The target is the bacterial ribonuclease P protein component.

Target sequence: MLPKENRLQSRDFKIVYKQGKKYRGKYGMLIVTRNNTEQESRIGFVVSKKIGNAVMRHRMTRILREICRDIFKNREKEKGFKCIYVAFEYCNSSLVLRDELSKHFKNAFRDFKKS

Starting nanobody, numbered sequentially like the target: EVQLVESGGGLVQPGGSLRLSCAASGFTDEYVWYSWVRQAPGKGLEWVATIDGNNDNTDYVDSVQGRFTISRDNAKKSLYLQMNSLRAEDTAVYYCAREYLDIDNFPEYSFKRGQGTLVTVSS

The two are predicted to dock like this:
Amino acid sequence: MLPKENRLQSRDFKIVYKQGKKYRGKYGMLIVTRNNTEQESRIGFVVSKKIGNAVMRHRMTRILREICRDIFKNREKEKGFKCIYVAFEYCNSSLVLRDELSKHFKNAFRDFKKS
Amino acid sequence: EVQLVESGGGLVQPGGSLRLSCAASGFTDEYVWYSWVRQAPGKGLEWVATIDGNNDNTDYVDSVQGRFTISRDNAKKSLYLQMNSLRAEDTAVYYCAREYLDIDNFPEYSFKRGQGTLVTVSS
């Protein structure tokens, strides 16, 4: 389960969508902003109806939440990220989805660093 | 109503170049993004490149990075894909697509594409 402090609040969805940098993969797209004044990183999910029925969408969403919980726990120094993951192709493999999401977050963490 | 019409496909030799065009009626700049996707024979759709309609940021699938360039011209309401150093594995029907999130009611992903243009890379 994704901890409450890592859940993107409803009021922030439009801002993240409008301003975020996009990282596209096979099964979905990660949209990322950063607010350096925030202590927590947050993510929300948009799971397309084109993926399938409600059971399939809930299953994929559960897998994605578990992956993102692990990523945020392992990257505690990466603070203030506000994200949306848009899922538009079904995948029920935690390994495959973790590879895609880990690649996206690695690129996002690099892109938002000051150098 | 958004309509998307691709053109510029054809037969080209390996190592060659080709430029695809997409005419987009109802073209808009804000809060949408445009993509090229392709479908090789017997395979599903593969995403190729995306340009953000709001800030012109681009992204590419690894297999085309450095060889393909997505661009747009708002005045002409057109999207382009410049394809250089073409390989046999680039053979596919190429589609341009408009994508966005409808987040005003229930968040939902929207995807619309044209009919496609065939690119064949063969000796």
């Amino acid at each position: 389960m994704l901890p409450k402090e890592n859940r993107l609040q409803s009021r922030d969805f439009k801002i993240v969508y409008k301003q975020g940098k996009k990282y596209r993969g096979k099964y979905g797209m990660l949209i990322v902003t950063r607010n350096n004044t925030e202590q927590e990183s947050r993510i929300g999910f948009v799971v397309s109806k084109k993926i399938g029925n409600a059971v399939m969408r809930h299953r994929m969403t559960r897998i994605l939440r578990e992956i993102c919980r692990d990523i945020f726990k392992n990257r505690e120094k990466e603070k203030g990220f506000k994200c949306i993951y848009v899922a538009f192709e079904y995948c029920n493999s935690s390994l495959v989805l973790r590879d895609e999401l880990s690649k996206h977050f690695k690129n996002a963490f690099r892109d938002f660093k000051k150098s | 109503e958004v309509q998307l019409v691709e053109s510029g496909g054809g037969l080209v030799q390996p190592g060659g170049s080709l430029r695809l065009s997409c005419a987009a009626s109802g073209f808009t700049d804000e809060y949408v993004w445009y993509s090229w996707v392709r479908q090789a024979p017997g395979k599903g759709l593969e995403w190729v490149a995306t340009i953000d309609g709001n800030n012109d940021n681009t992204d590419y699938v690894d297999s085309v990075q450095g060889r393909f360039t997505i661009s747009r011209d708002n005045a002409k309401k057109s999207l382009y894909l410049q394809m250089n150093s073409l390989r046999a594995e680039d053979t596919a029907v190429y589609y341009c697509a408009r994508e966005y999130l409808d987040i005003d009611n229930f968040p939902e992903y929207s995807f619309k594409r044209g009919q496609g243009t065939l690119v064949t890379v063969s000796s």

All structures and effects on binding below are a model's predictions, plausible but not measured.

## Variant 1: I103F

Ile103, in the binder's CDR3, rests against Lys14 and Tyr17 on a target helix. Phenylalanine here is predicted to improve binding, and this variant becomes the running best. The ring keeps both contacts and adds target Phe13. Covering more of the helix probably outweighs the loss of binder Asp104's salt bridge to Lys14.

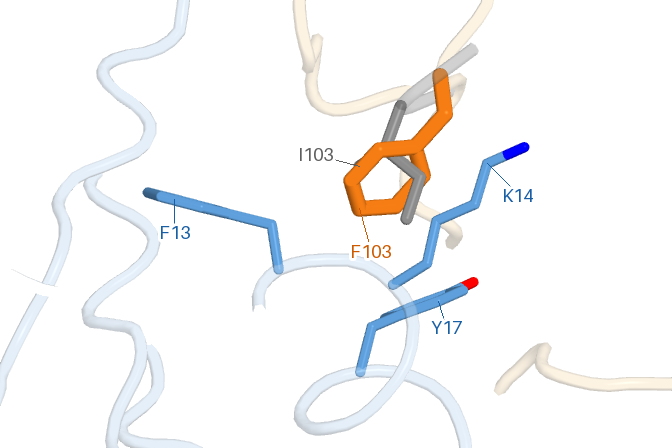
I103F, with the old side chain in gray, the new one in orange, and target Phe13, Lys14 and Tyr17 in blue. Dashes in these pictures mark polar contacts in a single prediction; a bond that most other predictions lack is treated as absent in the text.

## Variant 2: Y31G/N57D/F106G

Tyr31 in CDR1 lies against target Tyr17 and Lys18, with a backbone hydrogen bond to Tyr17. Asn57 in CDR2 grazes target Lys21, and Phe106 in CDR3 has no steady partner. The variant is expected to be a much stronger binder, so all three edits carry forward.

Asp57 forms a salt bridge with Lys21, while the glycines make little contact. Binder Ser35 and Thr50 gain hydrogen bonds to target Arg24, and binder Asn54 gains one to the Lys18 backbone. Charge pairing and freer loops may both help, but no edit can be credited alone.

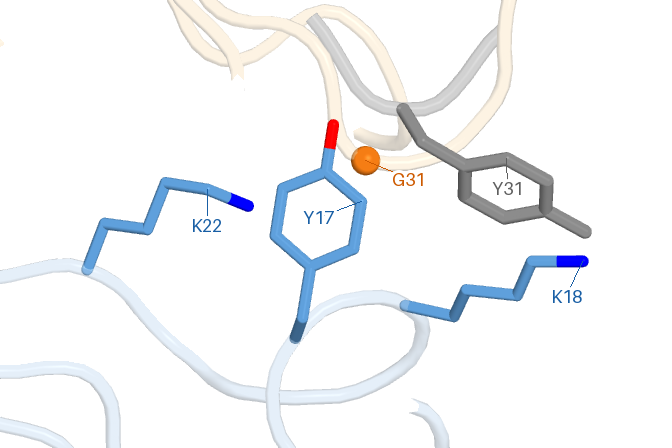
Y31G beside target Tyr17, Lys18 and Lys22.

## Variant 3: D52N/F103L

Asp52 in CDR2 forms a salt bridge with target Lys22, and binder Phe103 covers the target helix. The pair of edits greatly underperforms the running best in silico. Asn52 trades the salt bridge for a hydrogen bond to the backbone of target Lys18, and Leu103 misses target Tyr17. The lost charge, the smaller side chain or both could be responsible.

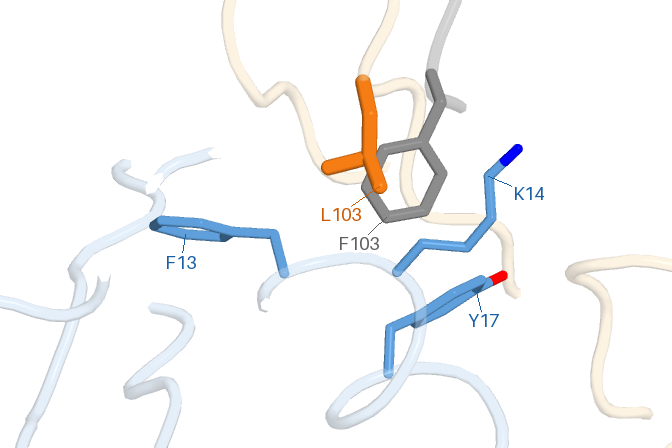
F103L with target Phe13, Lys14 and Tyr17.

## Variant 4: E30M/W33E/D57Y

In CDR1, Glu30 brushes target Tyr17 and Lys18, while Trp33 sits against target Tyr17, Lys22 and Met29. Binder Asp57 pairs with target Lys21. These edits are predicted to destabilize the complex severely and are dropped. No reliable binding arrangement emerges, perhaps because a large ring and a salt bridge disappear together.

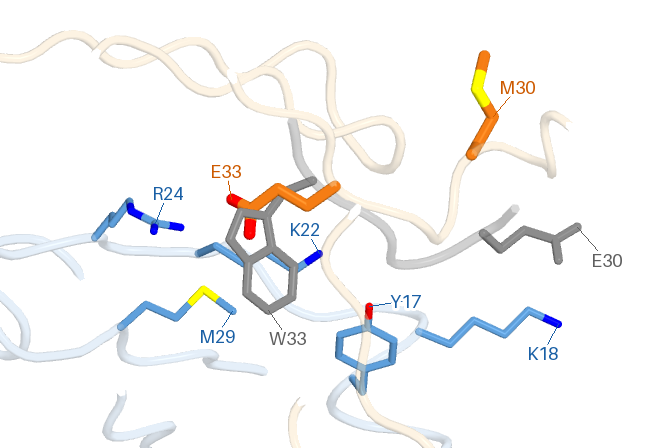
W33E and E30M near target Tyr17, Lys18, Lys22, Arg24 and Met29.

## Variant 5: Y100V

Tyr100 in CDR3 makes only glancing contact with target Tyr17. Valine is predicted to impair binding sharply, and the running best stands. The glancing contact persists, but binder Ser35 and Thr50 lose their hydrogen bonds to target Arg24. The position's own contacts do not explain the result; the tyrosine may support the loop's shape.

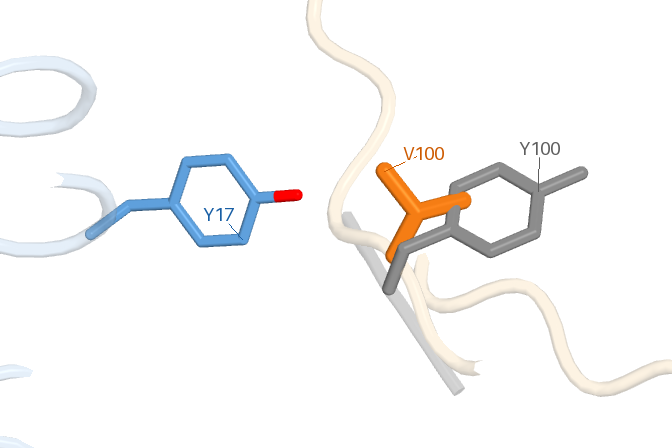
Y100V next to target Tyr17.

## Variant 6: Y109A

Tyr109 in CDR3 leans on target Ser48, Val86 and Phe88. The alanine variant is expected to be a weaker binder and is set aside. Ala109 still meets Ser48 and Phe88 but loses Val86, and hydrogen bonds elsewhere lapse. A methyl group is probably too short to fill this largely nonpolar patch.

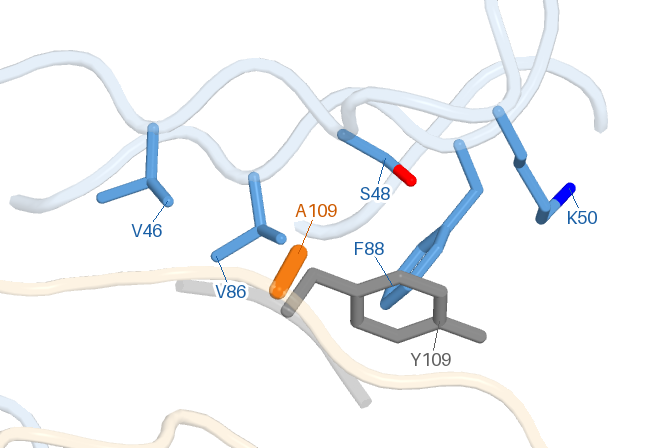
Y109A among target Val46, Ser48, Lys50, Val86 and Phe88.

## Variant 7: N54F/E99Y

Asn54 in CDR2 hydrogen-bonds to the backbone of target Lys18, and Glu99 in CDR3 forms a salt bridge with target Arg24. In silico, the variant underperforms the running best by a wide margin. Its placement is uncertain, but bulky neutral rings seem poor substitutes for these polar links.

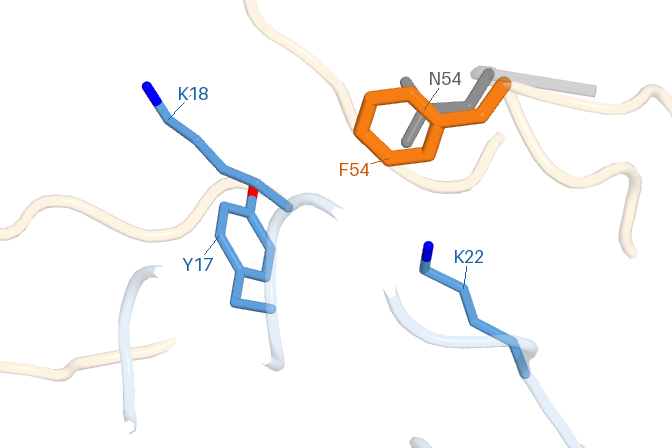
N54F, laid onto the earlier design's pose, with target Tyr17, Lys18 and Lys22.

## Variant 8: W33Q

Binder Trp33 spans target Tyr17, Lys22 and Met29. Glutamine is predicted to destabilize the complex, so tryptophan stays. Gln33 retains only Lys22, suggesting that a slim polar side chain cannot replace the broad indole surface between the target's helix and strands.

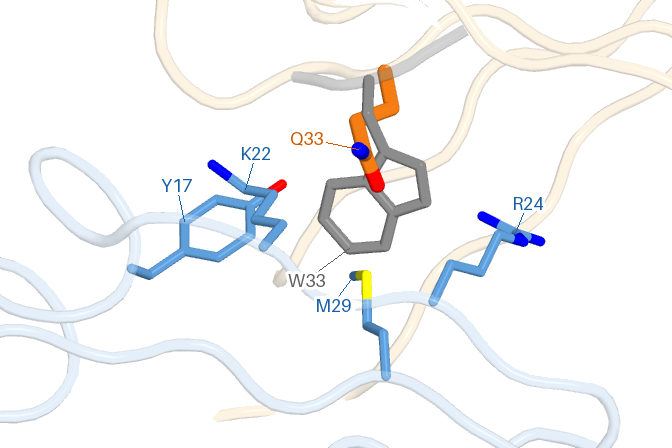
W33Q facing target Tyr17, Lys22, Arg24 and Met29.

## Variant 9: N54Y/Y100R/F103D

Binder Asn54 bonds to the backbone of target Lys18, Tyr100 skims target Tyr17, and Phe103 covers the helix. A far weaker binder is expected, and none of the edits is kept. The model finds no dependable pose. Placing a charge against the helix's aromatic rings may hurt, though the three effects cannot be separated.

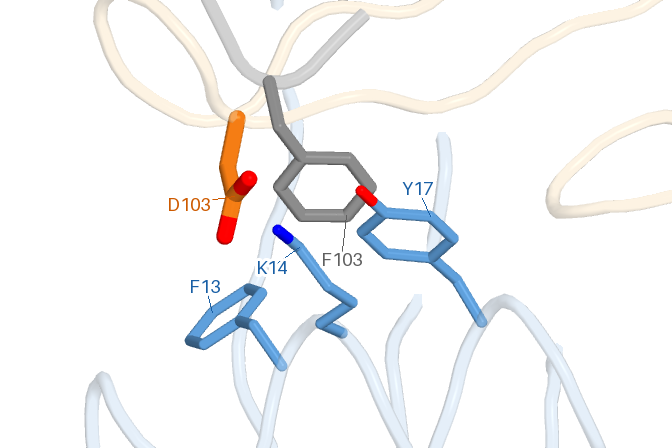
F103D with target Phe13, Lys14 and Tyr17.

## Variant 10: F103H

Binder Phe103 touches target Phe13, Lys14 and Tyr17. Histidine is predicted to impair binding greatly relative to the running best. It keeps both aromatic neighbors but loses Lys14, and binder Ser35 and Thr50 release target Arg24. A smaller, more polar ring apparently suits this surface poorly.

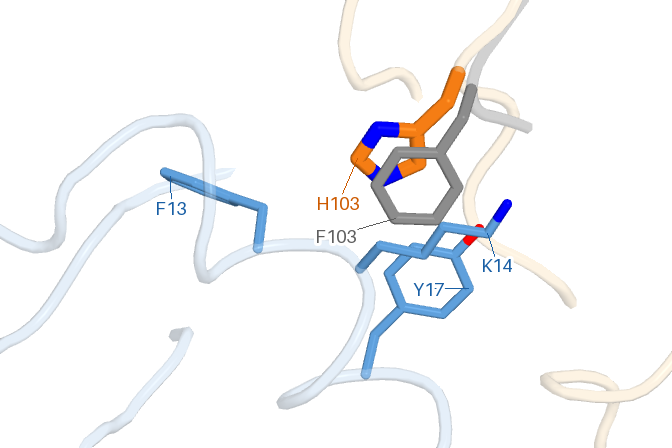
F103H against target Phe13, Lys14 and Tyr17.

## Variant 11: Y100F/L101R

In CDR3, Tyr100 hardly reaches target Tyr17, whereas Leu101 nestles among target Tyr17, Val46 and Val86. The edits are predicted to destabilize the complex heavily and are discarded. There is no trustworthy pose to inspect. Burying arginine in a hydrophobic patch is a plausible cause, although the missing tyrosine hydroxyl could also matter.

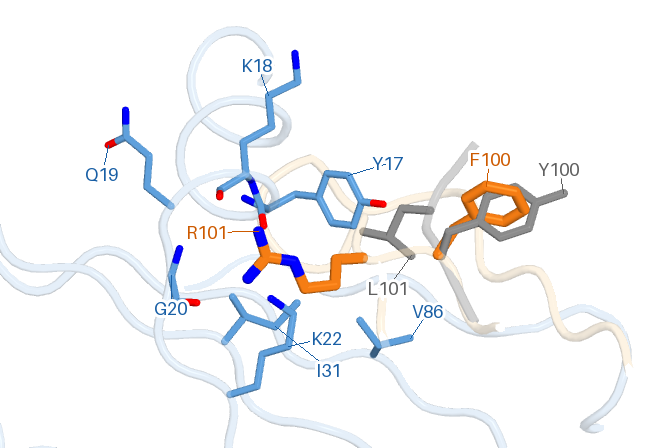
L101R and Y100F, laid onto the earlier design's pose, near target Tyr17, Lys22, Ile31 and Val86.

## Variant 12: F103E

This edit replaces the binder ring lying on target Phe13, Lys14 and Tyr17 with an acid. The result is expected to bind much more weakly than the running best. Glu103 gains a salt bridge to Lys14 and a hydrogen bond to Tyr17, but leaves Phe13. These polar bonds probably cannot repay the lost hydrophobic contact and the cost of stripping water from a carboxylate.

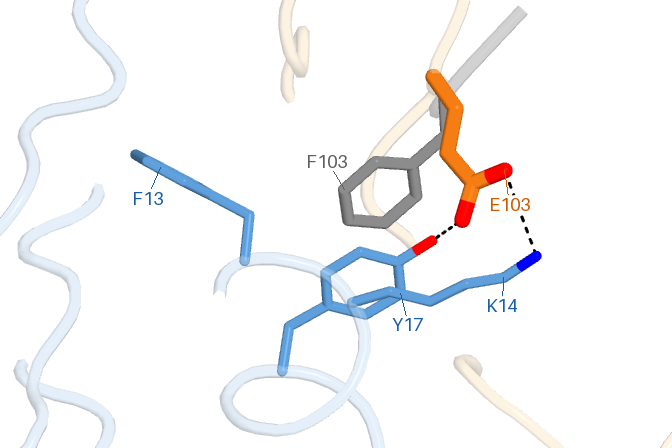
F103E beside target Phe13, Lys14 and Tyr17.

## Variant 13: F103T

Threonine takes the place of binder Phe103 on the target helix. It strongly underperforms the running best in silico. The binder cannot be placed with confidence, and a short polar side chain presumably covers too little of the helix.

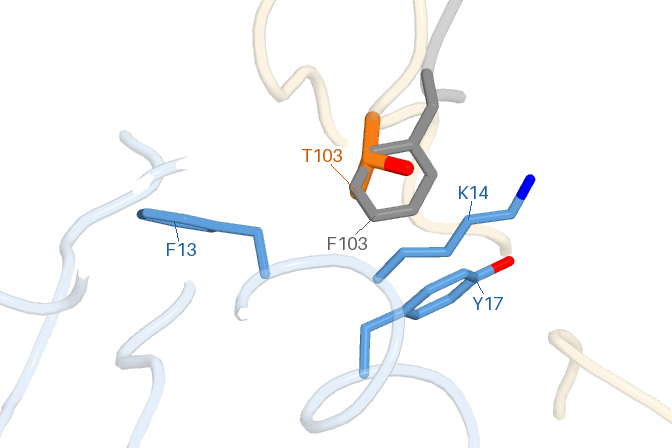
F103T near target Phe13, Lys14 and Tyr17.

## Variant 14: F103Q

Binder Phe103, on the same helix patch, becomes glutamine. This is predicted to impair binding severely, so phenylalanine remains. The pose is again unresolved, and the result suggests that length cannot stand in for a nonpolar face.

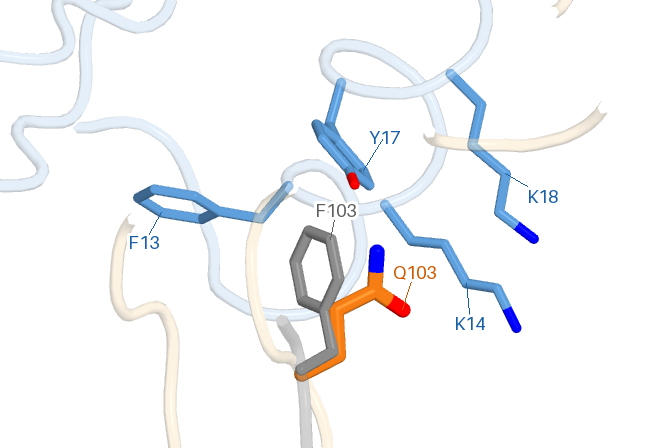
F103Q with target Phe13, Lys14, Tyr17 and Lys18.

## Variant 15: V32A/D59T

Val32 in CDR1 lightly touches target Tyr17, and Asp59 in CDR2 sits at the edge of target Arg24. Together the edits are predicted to stabilize the complex, giving a new running best.

Thr59 now rests against Arg24, and the Ala32 backbone hydrogen-bonds to Tyr17. The backbone of binder Gly31 bonds to target Lys22, while binder Trp33 loses Tyr17. Alanine may let CDR1 settle closer, and threonine may fit better than an acid that formed no salt bridge. Neither is tested alone.

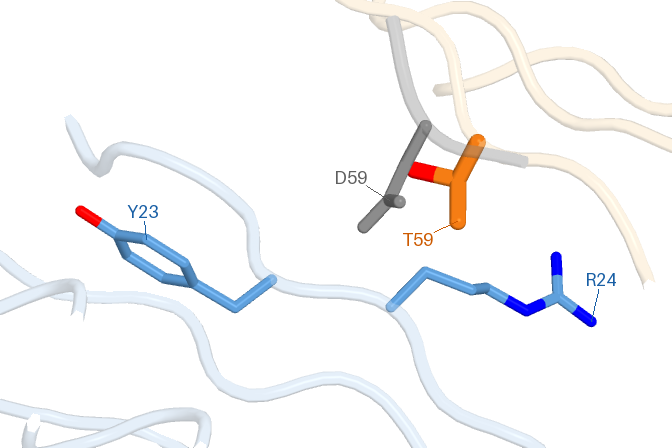
D59T beside target Tyr23 and Arg24.

## Variant 16: D57R/L101Y

Binder Asp57 pairs with target Lys21, and Leu101 fits among target Tyr17, Val46 and Val86. Compared with the new running best, this is expected to be a far weaker binder. No convincing pose results. Arginine may repel Lys21, and tyrosine may crowd the leucine's site.

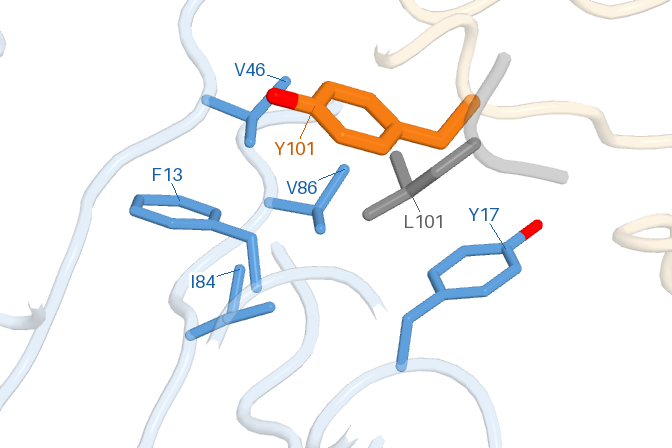
L101Y among target Phe13, Tyr17, Val46, Ile84 and Val86.

## Variant 17: E99S/L101I/F103V

In CDR3, Glu99 pairs with target Arg24, Leu101 meets target Tyr17, Val46 and Val86, and Phe103 covers the helix. The combination is predicted to destabilize the complex greatly and is not adopted. Its geometry is uncertain, but removing a charge while reshaping two hydrophobic contacts probably undermines the loop's fit.

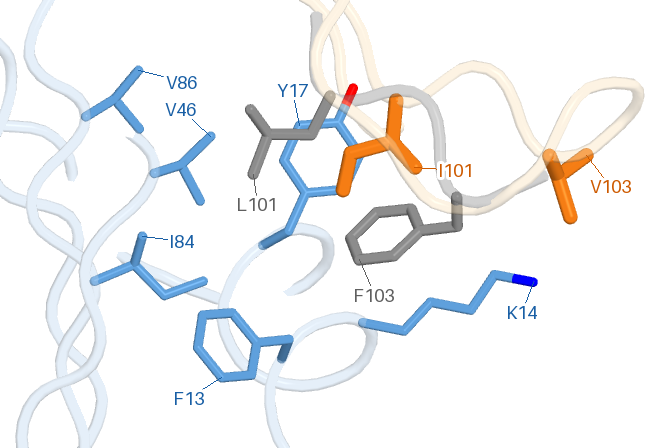
L101I and F103V, laid onto the earlier design's pose, with target Phe13, Lys14, Tyr17, Val46 and Val86.

## Variant 18: G31M/W33Q/F103L

Binder Gly31 bonds through its backbone to target Lys22, Trp33 lies on target Lys22 and Met29, and Phe103 spans the helix. The variant underperforms the running best in silico. Met31 reaches target Lys14, Tyr17 and Lys18, and binder Glu30 gains a salt bridge to Lys18. However, Gln33 keeps only Lys22 and Leu103 only Lys14, so the gains may only partly offset the missing rings.

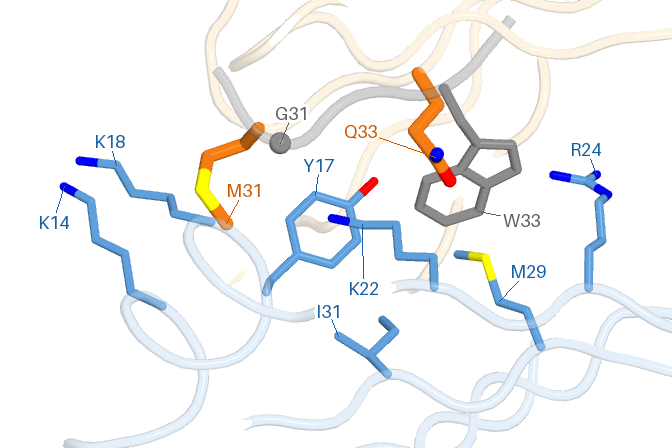
W33Q and G31M near target Lys14, Tyr17, Lys18, Lys22 and Met29.

## Variant 19: D29W/F103W/Y109Q

Asp29 in CDR1 hydrogen-bonds to target Tyr17. Binder Phe103 covers the helix, and Tyr109 meets target Ser48, Val86 and Phe88. The edits are predicted to impair binding sharply and are rejected. Trp103 preserves the helix contacts, but Trp29 has no steady partner and Gln109 retains only Phe88. Those losses may explain the drop, though the bulk of Trp103 could contribute.

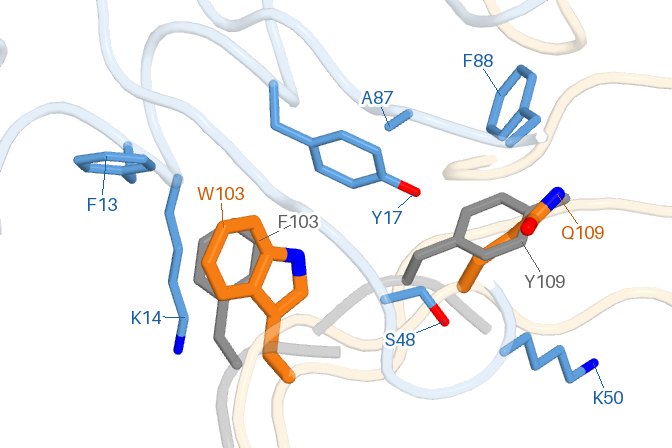
F103W and Y109Q with target Phe13, Lys14, Tyr17, Ser48 and Phe88.

## What the target wants

The best design overall carries Y31G/V32A/N57D/D59T/I103F/F106G. Its interface is modelled with confidence, and it is expected to be a much stronger binder than the start.

Final sequence: EVQLVESGGGLVQPGGSLRLSCAASGFTDEGAWYSWVRQAPGKGLEWVATIDGNNDDTTYVDSVQGRFTISRDNAKKSLYLQMNSLRAEDTAVYYCAREYLDFDNGPEYSFKRGQGTLVTVSS

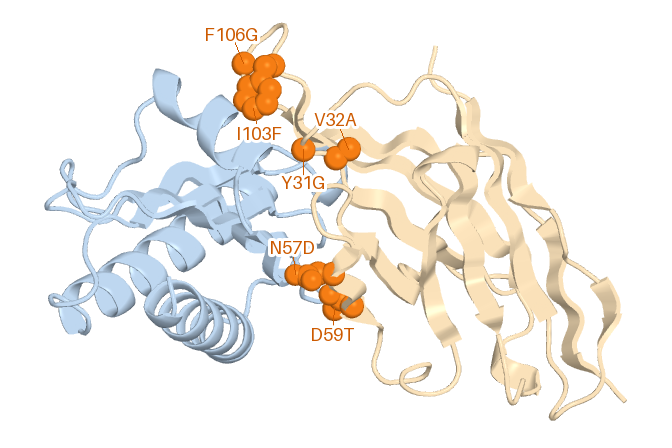
The final complex, with the target in pale blue, the binder in pale orange, and side chains that differ from the start as orange spheres.

The predictions favor a hydrophobic center. The clearest preference is phenylalanine at binder position 103, against target Phe13, Lys14 and Tyr17, where it beats isoleucine and far surpasses histidine, glutamate, threonine and glutamine. Single edits also support large aromatics at binder Trp33, over target Lys22 and Met29, and binder Tyr109, over target Val86 and Phe88. Binder Leu101 appears well matched to target Val46 and Val86, though it is only changed alongside other residues.

Around this center, the favored design meets target Lys22, Lys21 and Arg24 with the acids Asp52, Asp57 and Glu99, respectively. It also has small residues at binder positions 31 and 32, whose backbones bond to the target, and threonine at 59. These preferences rest on combined edits and are less certain.

The predictions argue against putting polar or charged side chains in the hydrophobic center, removing the paired acids, or shrinking binder Tyr100 merely because it makes little contact.